Interviewer: How does a small helical protein grip a surface where exposed hydrocarbon and bare backbone lie among charged side chains? The target is a MarR-family DNA-binding transcriptional regulator.

Target sequence: MSTSVDEAVRALLLLMPRMVGRAKRIPVPEELQSLALAPRHLSLLSYLLFDGPLTVNDLAARLEVAPTTVSLMVGELSGKGILERREDPADRRRRIVSITDAQRPSISRWLARGATAWRQALEPLTPDQRQLVIDTLRAYEAAAAETDSAPEAGTESVTEGPVP

Starting minibinder: GNLTEDEFEYYMAKLMEGYLAALETGDEEAAEFYFAKLEELMDAYKGLTEEDKEEARRYLREIRREYRR

Computed backbone of the complex, before any changes:
């Protein structure tokens, strides 16, 4: 039988904190442990692995932080030998950030556990079902962003409950 | 003055490299020097809001706490 909207909402609210917690606990490979990498780096490195080299502004838009904060992240990770900043060969006015060749394999291994779990979960689905999952998550993200930007009208309640 | 966006991004990254190196060696005086220089650069660049600067300061403080003994 089908699952109601309320049943699905309950299930997802209970699952989301667990999923976030697992992502934060992805073990840092031994070869990277001396570099003091932290969960704050995961999103930036993921974008560079999947989308390739990006400008500071490209990263800032994706990460939803100020470009100056991205510049600090780039400096931190460049100092650790993980990132480099150079001219875009296709447009010399453009500066791109990329993962160094030396560290790309190690960074890829660090992120692979999450990718493997998603691959296993998505593999038995049809292409249409995979697209439905993605579309639903994007719709949630958009709705959540609107709520975060504006206080909920006409409602005052204690919201300290399950905060992810 | 008239820092371009590209110059600002470059110098922010280079000063951060210095800040990180100071933290790694436990050189608190150098760490304070680089923190002050990063703040000077942020104040000199016209493209930042106060919110942007505070976000960046928070990031710098977070990193410093991770290097404490």
């Amino acid at each position: 039988m089908s699952t109601s909207v309320d049943e699905a909402v309950r299930a997802l609210l209970l699952l989301m904190p667990r999923m976030v917690g697992r992502a934060k606990r992805i073990p840092v490979p031994e070869e990277l442990q001396s570099l003091a990498l932290a969960p704050r780096h995961l999103s930036l490195l993921s974008y560079l692995l999947f989308d390739g080299p990006l400008t500071v502004n490209d990263l800032a838009a994706r990460l939803e932080v100020a470009p100056t904060t991205v510049s600090l992240m780039v400096g931190e990770l460049s100092g650790k030998g993980i990132l480099e900043r150079r001219e875009d060969p296709a447009d010399r006015r453009r500066r791109i950030v990329s993962i160094t060749d030396a560290q790309r394999p190690s960074i890829s291994r660090w992120l692979a556990r999450g990718a493997t779990a998603w691959r296993q979960a998505l593999e038995p689905l049809t292409p249409d079902q995979r697209q439905l999952v993605i579309d639903t998550l994007r719709a949630y993200e958009a709705a959540a962003a609107e709520t975060d930007s504006a206080p909920e009208a006409g409602t005052e309640s204690v919201t300290e409950g399950p905060v992810p | 003055g008239n820092l371009t966006e590209d110059e600002f991004e470059y110098y922010m990254a280079k000063l951060m490299e210095g800040y990180l190196a100071a933290l790694e060696t436990g050189d608190e005086e150098a760490a304070e020097f680089y923190f002050a220089k990063l703040e000077e650069l942020m104040d000199a660049y016209k493209g930042l809001t106060e919110e942007d600067k505070e976000e960046a300061r928070r990031y710098l403080r977070e990193i410093r706490r991770e290097y404490r003994r």

Designer: Every structure and change in binding here is a prediction, not a measurement. The binder starts with helices 1 and 3 against the site. Its M12, M16, Y59 and L60 gather around target L72, while its E9 and E66 form salt bridges with target R85 and R40, respectively.

Interviewer: What do the binder mutations E55→D and I63→L do to complex formation?

Designer: It is predicted to be strongly disfavoured. In helix 3, E55 lies against target V65 and hydrogen-bonds to T69 and the A66 backbone. Aspartate, one carbon shorter, only grazes T69. L63 keeps isoleucine's contact with target E76, so lost reach at 55 is the likelier cause. The starting design remains the parent sequence.

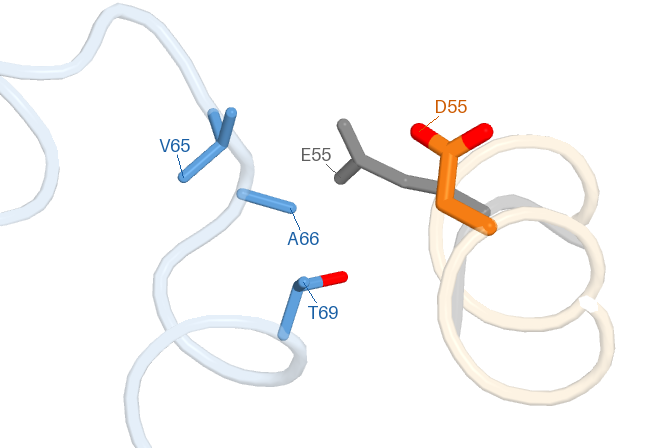
E55→D beside target V65, A66 and T69, with the old side chain gray, the new one orange and target residues blue. Dashes in these pictures mark polar contacts in a single prediction; the discussion ignores those that don't recur across predictions.

Interviewer: Is the L20→Y, D52→E mutant an improvement over the parent sequence?

Designer: No, it's a predicted step backward. In helix 1, tyrosine keeps leucine's contact with target K80 but trades E76 for G79. Either acid at 52 meets target A66. Binder E9 also loses its salt bridge, perhaps because the bulky ring shifts the helix.

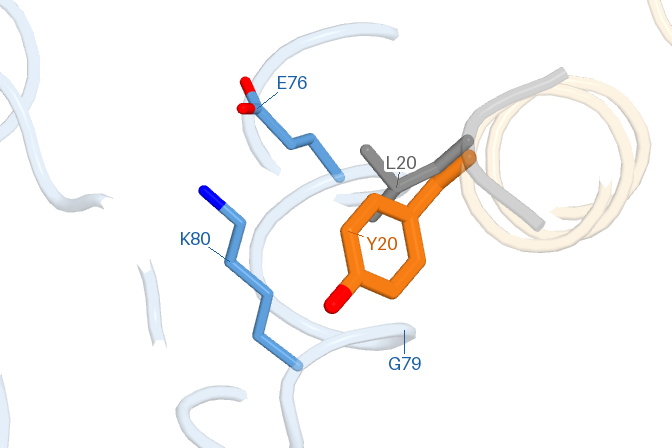
L20→Y beside target E76, G79 and K80.

Interviewer: Classify Y59→Q with E66→I as affinity-enhancing, affinity-reducing or neutral.

Designer: Sharply affinity-reducing, by prediction. Y59 spans target R40, T69, L72 and M73 and hydrogen-bonds to R40 and E76. The mutant cannot be placed reliably, but glutamine lacks that broad ring, and isoleucine cannot replace E66's salt bridge. Either loss could matter.

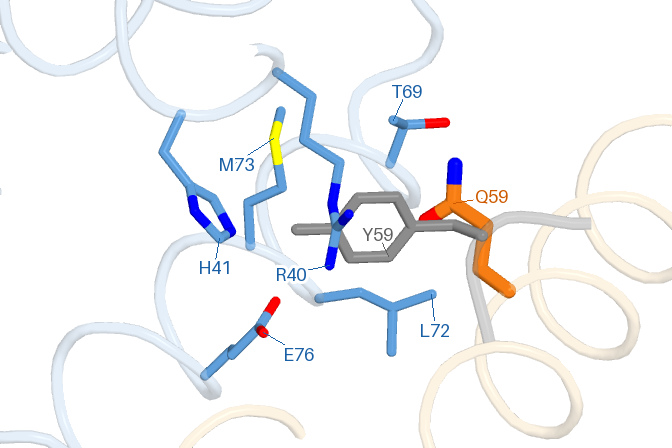
Y59→Q among target R40, T69, L72, M73 and E76.

Interviewer: Is the interaction likely to be reinforced by M12→H with E62→W?

Designer: No, it is expected to be badly undermined. M12 rests against target L72, while E62 only skims R40. The new contacts are uncertain because no dependable arrangement emerges, though polar histidine may be a poor partner for leucine.

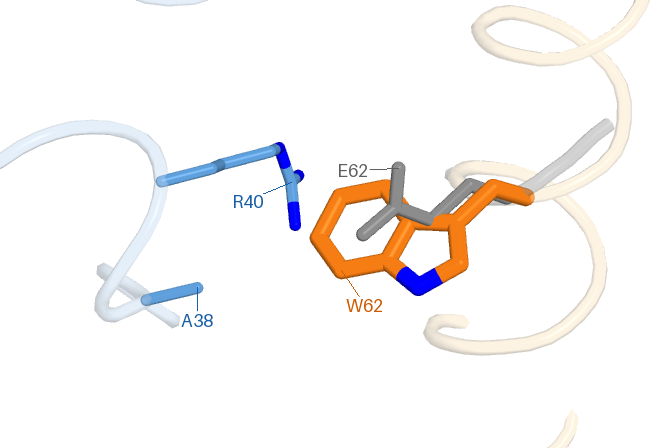
E62→W near target A38 and R40, with the mutant laid onto the parent sequence's pose.

Interviewer: Does F8→Q with E17→L sacrifice binding strength?

Designer: No, predicted strength is preserved. Glutamine gives up the ring's contact with target T68, and position 17 moves from target G75 to G79. Either the ring is dispensable or these helix 1 changes offset each other. The parent sequence stays.

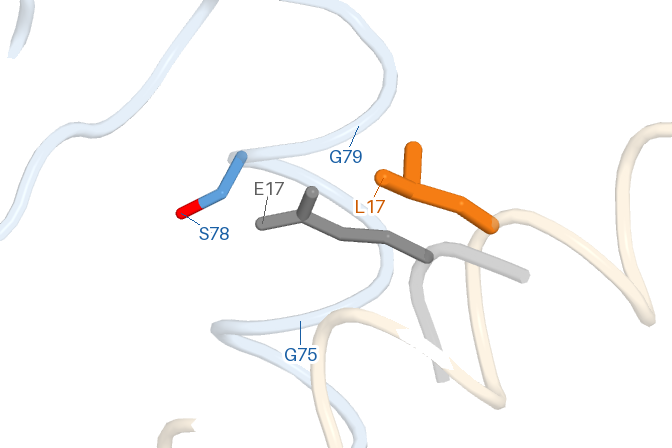
E17→L beside target G75, S78 and G79.

Interviewer: Explain what M16→G with E17→Q does to binding.

Designer: It enhances predicted binding, and this mutant becomes the parent sequence. M16 touches target L72, G75 and E76, whereas glycine hardly reaches L72. Q17 keeps the G75 contact, adds G79 and hydrogen-bonds to the G75 backbone. Binder E55 also settles against target A66. Removing bulk and charge may let helix 1 fit this glycine-bearing stretch better, but neither mutation earns the credit alone.

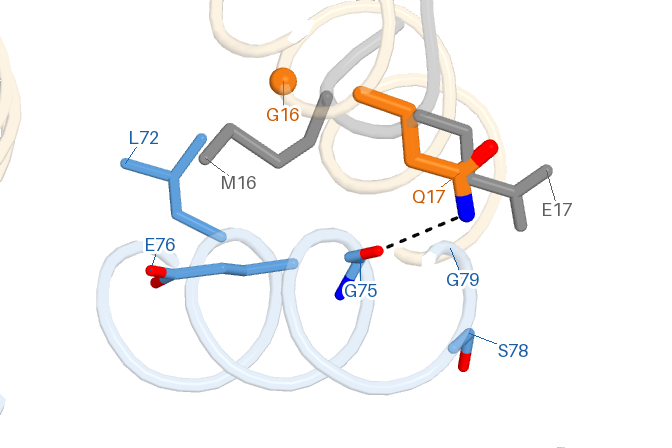
M16→G and E17→Q facing target L72, G75, E76 and G79.

Interviewer: Predict how M12→A with L48→A affects complex formation.

Designer: It is predicted to be disfavoured. M12 covers target L72, and the loop residue L48 meets target T68. The alanines scarcely reach either, and binder Q17 loses its packing against target G75. Less buried hydrocarbon is a plausible explanation.

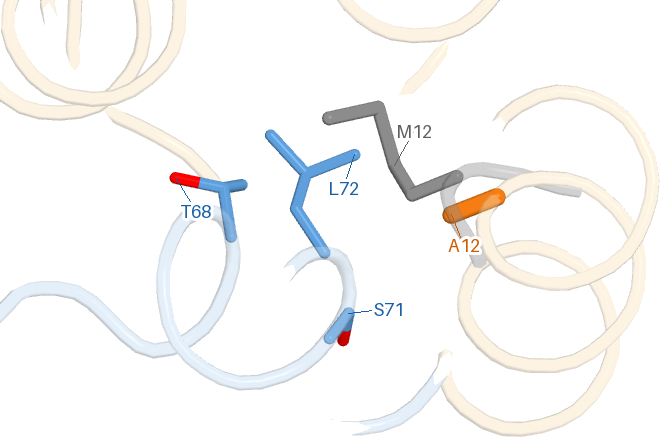
M12→A near target T68, S71 and L72.

Interviewer: Does E55→W with A56→Y improve on the parent sequence?

Designer: No, it's a large predicted step backward, with no trustworthy bound structure. Tryptophan cannot reproduce E55's hydrogen bonding to target A66 and T69. A56 sits just within reach of target T68, T69 and L72, so tyrosine may also overcrowd that space.

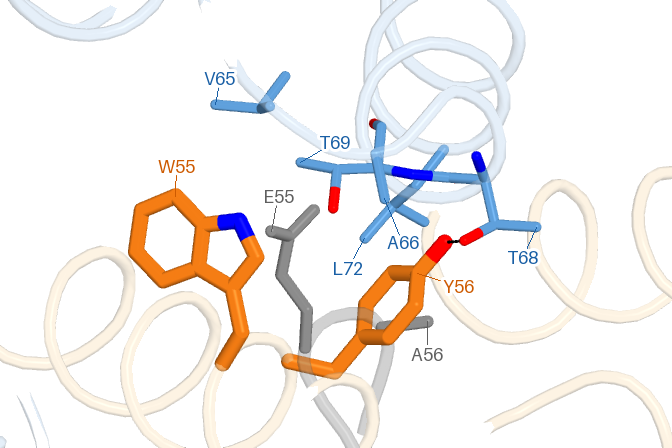
E55→W and A56→Y beside target V65, A66, T68, T69 and L72.

Interviewer: How would you classify the effect of D6→Y with E9→S on affinity?

Designer: Affinity-reducing, as modelled. In helix 1, D6 pairs with target R85 and R95, while E9 pairs with R85 and touches V56. Tyrosine merely leans on R95, and serine hydrogen-bonds to target S71. These neutral contacts apparently cannot replace acids facing arginines.

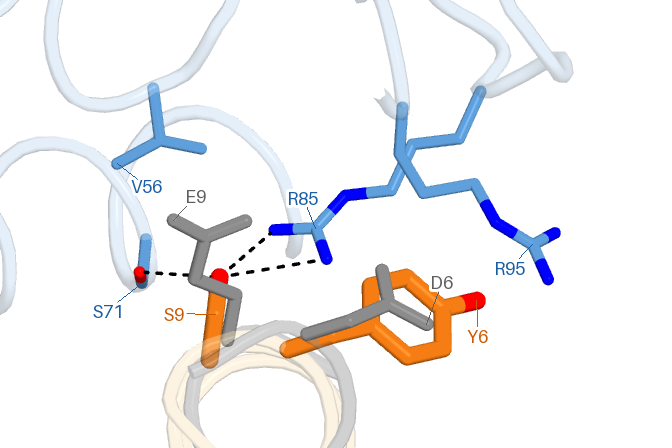
D6→Y and E9→S among target V56, S71, R85 and R95.

Interviewer: Is Y10→W with R64→N likely to reinforce the interaction?

Designer: No, it is predicted to stay as is. Either ring at 10 only brushes target R85, and neither residue at 64 holds a target contact. Neither mutation is kept.

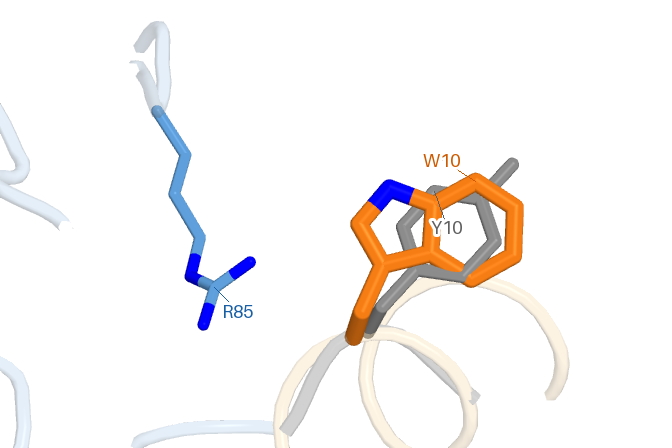
Y10→W near target R85.

Interviewer: Does M12→L with E55→F sacrifice binding strength?

Designer: Yes, a great deal of predicted strength is sacrificed, and the mutant's placement is unresolved. Phenylalanine cannot make E55's hydrogen bonds, and branched leucine may fit target L72 less well than flexible methionine. Each mutant so far that alters 12 or 55 fares worse, though always with a second mutation present.

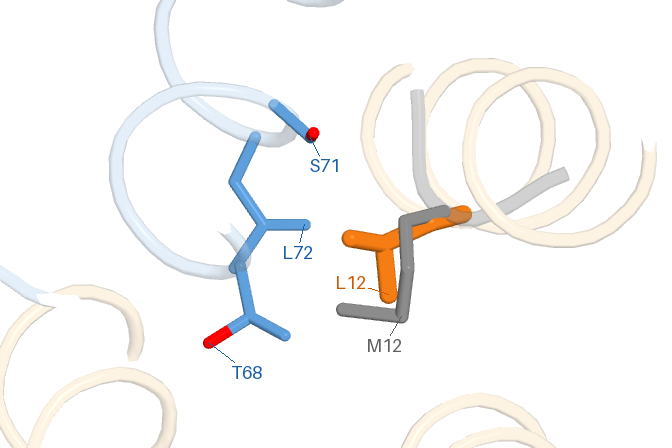
M12→L near target T68, S71 and L72.

Interviewer: What does E5→R with L38→F do to binding?

Designer: It severely impairs predicted binding. Arginine loses E5's hydrogen bond to target N57. In helix 2, phenylalanine meets target L72 as leucine does. Binder L20 gains contact with target K80, but Q17 loses its backbone hydrogen bond and L48 leaves target T68. The charge reversal, the larger ring or both may unsettle the fit.

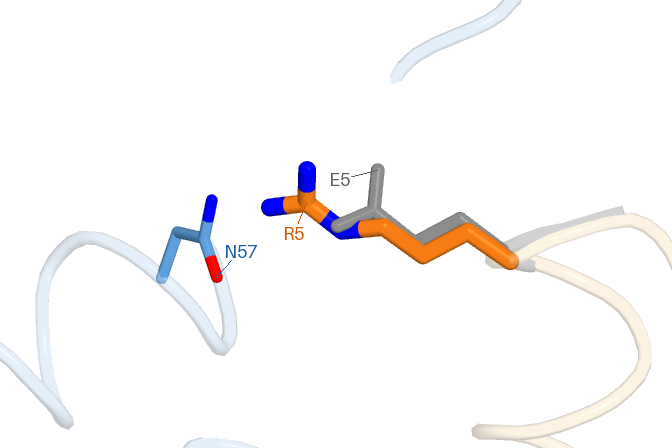
E5→R beside target N57.

Interviewer: What do you predict for complex formation with L38→A and R65→I?

Designer: It is predicted to be essentially unaffected, so the parent sequence stands. Alanine lets go of target L72, and binder position 65 has no lasting contact either way. M12 gains target S71, while Q17 loses its hydrogen bond to target G75. Neither that bond nor L38's contact seems essential.

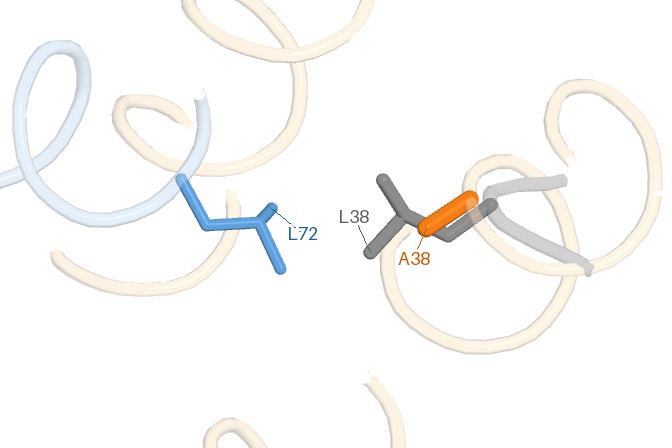
L38→A near target L72.

Interviewer: Is the A13→I, L20→V mutant an improvement?

Designer: Yes, a predicted improvement, and it becomes the parent sequence. In helix 1, A13 only skims target S71 and G75, whereas isoleucine nestles against S71, V74 and R85. Valine keeps leucine's contact with target E76. Binder E9 adds packing against R85 and Y67 hydrogen-bonds to target K80, although Q17's hydrogen bond goes. Filling spare room at 13 is a likely reason, but valine may contribute.

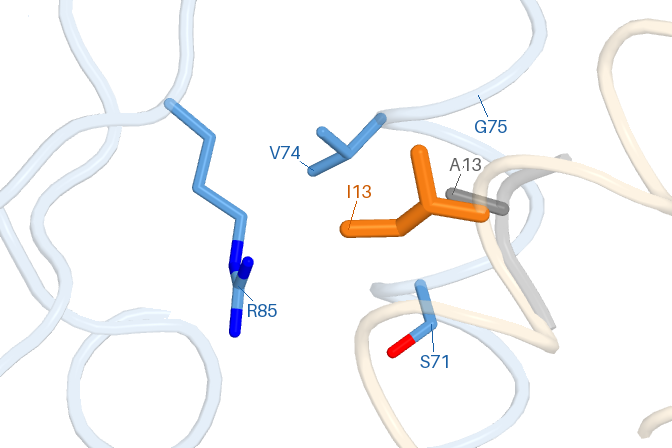
A13→I among target S71, V74, G75 and R85.

Interviewer: Is E32→D with D52→E affinity-enhancing, affinity-reducing or neutral?

Designer: Neutral, by prediction, and not carried forward. Position 32 in helix 2 stays clear of the target, and the longer acid at 52 still meets target A66. Binder M12 picks up target T68 as I13 loses R85.

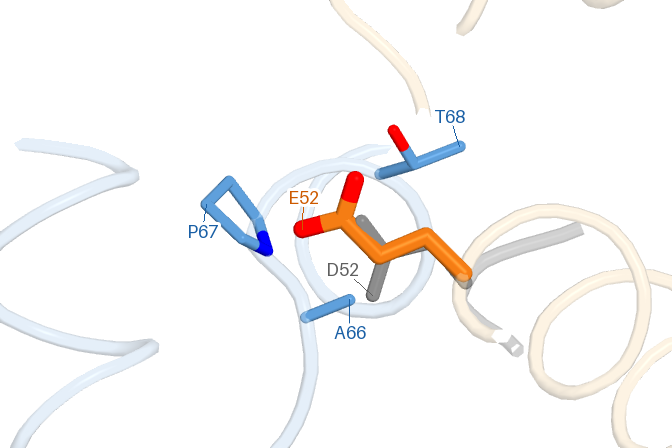
D52→E beside target A66, P67 and T68.

Interviewer: Would D52→E with E62→L reinforce the interaction?

Designer: No, it is expected to remain as is, and the parent sequence stays. Position 52 still touches target A66, and leucine, like glutamate, hardly reaches R40. Binder L48 loses target T68 without evident cost. This tolerance of D52→E suggests that L20→Y explains their joint setback, although the parent sequence differs.

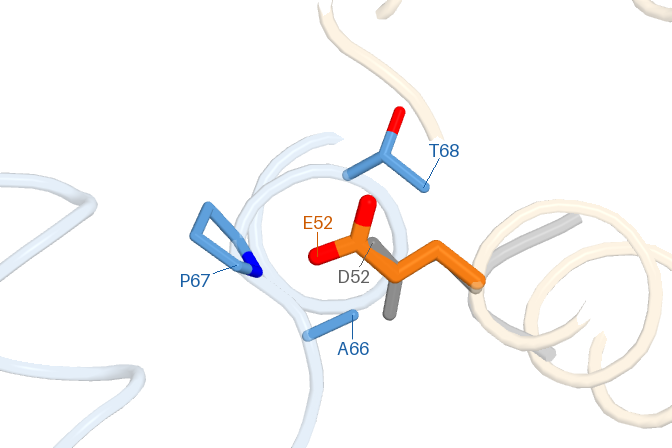
D52→E near target A66, P67 and T68.

Interviewer: Is binding strength sacrificed by G47→E with I63→T?

Designer: No, computed strength is preserved, though neither mutation is adopted. Loop position 47 stays off the target. I63 only grazes target E76, while threonine hydrogen-bonds to R40, and binder Q17 gains target G79. The new bond may merely replace one with water.

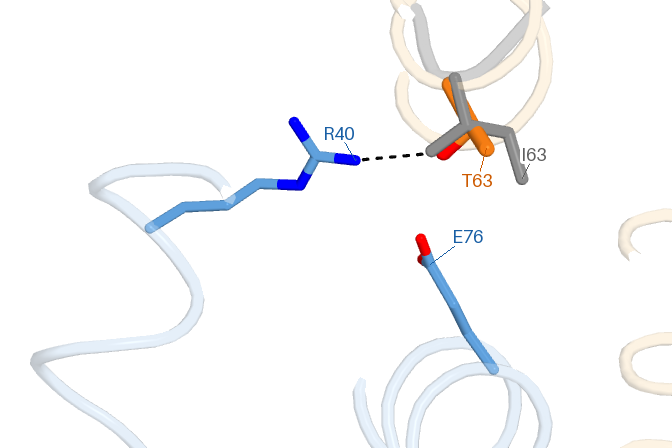
I63→T near target R40 and E76.

Interviewer: Explain the effect of E62→W with Y67→Q on binding.

Designer: It leaves predicted binding about unchanged. Tryptophan lies against target R40, which glutamate only brushes, while glutamine loses Y67's hydrogen bond to target K80. Binder Y59 and I63 gain packing against target E76, and Q17 against G79. Gains and losses may cancel. Tolerance of E62→W here also points toward M12→H as the trouble in that earlier pair.

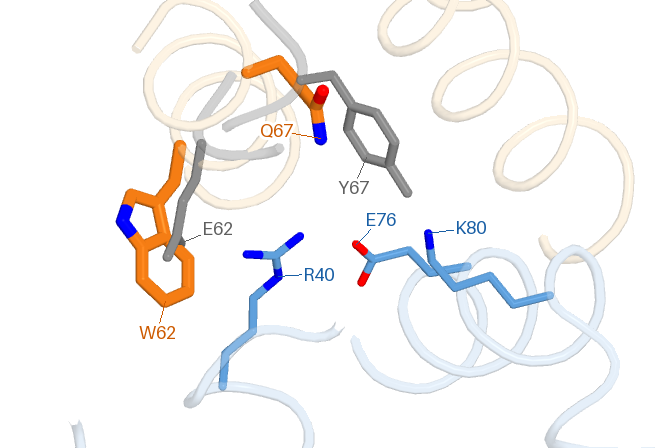
E62→W and Y67→Q near target R40, E76 and K80.

Interviewer: Which design comes out best?

Designer: The one carrying A13→I, M16→G, E17→Q and L20→V, all in helix 1. It is predicted to bind far better than the start, with a confidently modelled interface.

Final sequence: GNLTEDEFEYYMIKLGQGYVAALETGDEEAAEFYFAKLEELMDAYKGLTEEDKEEARRYLREIRREYRR

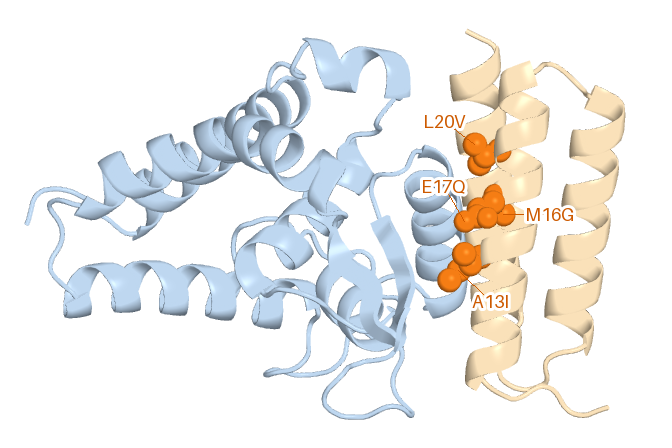
The final complex, with the target pale blue, the binder pale orange and side chains that differ from the start as orange spheres.

Interviewer: What does this target want from a binder?

Designer: The predictions favour a hydrophobic centre around target L72, supplied by binder M12, Y59 and L60, with polar anchors around it. Binder E55 has the reach to hydrogen-bond to target T69 and the A66 backbone. The acids D6 and E9 face target R85, with D6 also reaching R95, and E5 bonds to target N57. Along helix 1, they favour a larger aliphatic residue at 13 together with a compact one at 20, and glycine at 16 together with a neutral amide at 17.

Because the mutations come in pairs, these individual preferences are inferences. The predictions argue against replacing M12 or Y59, shortening E55 or making it aromatic, and stripping the acids from the start of helix 1. Large rings at 20, 38 and 56 also warrant caution. Binder positions 10, 32, 47, 52, 62, 64 and 65 accept substitutions with little predicted gain or loss.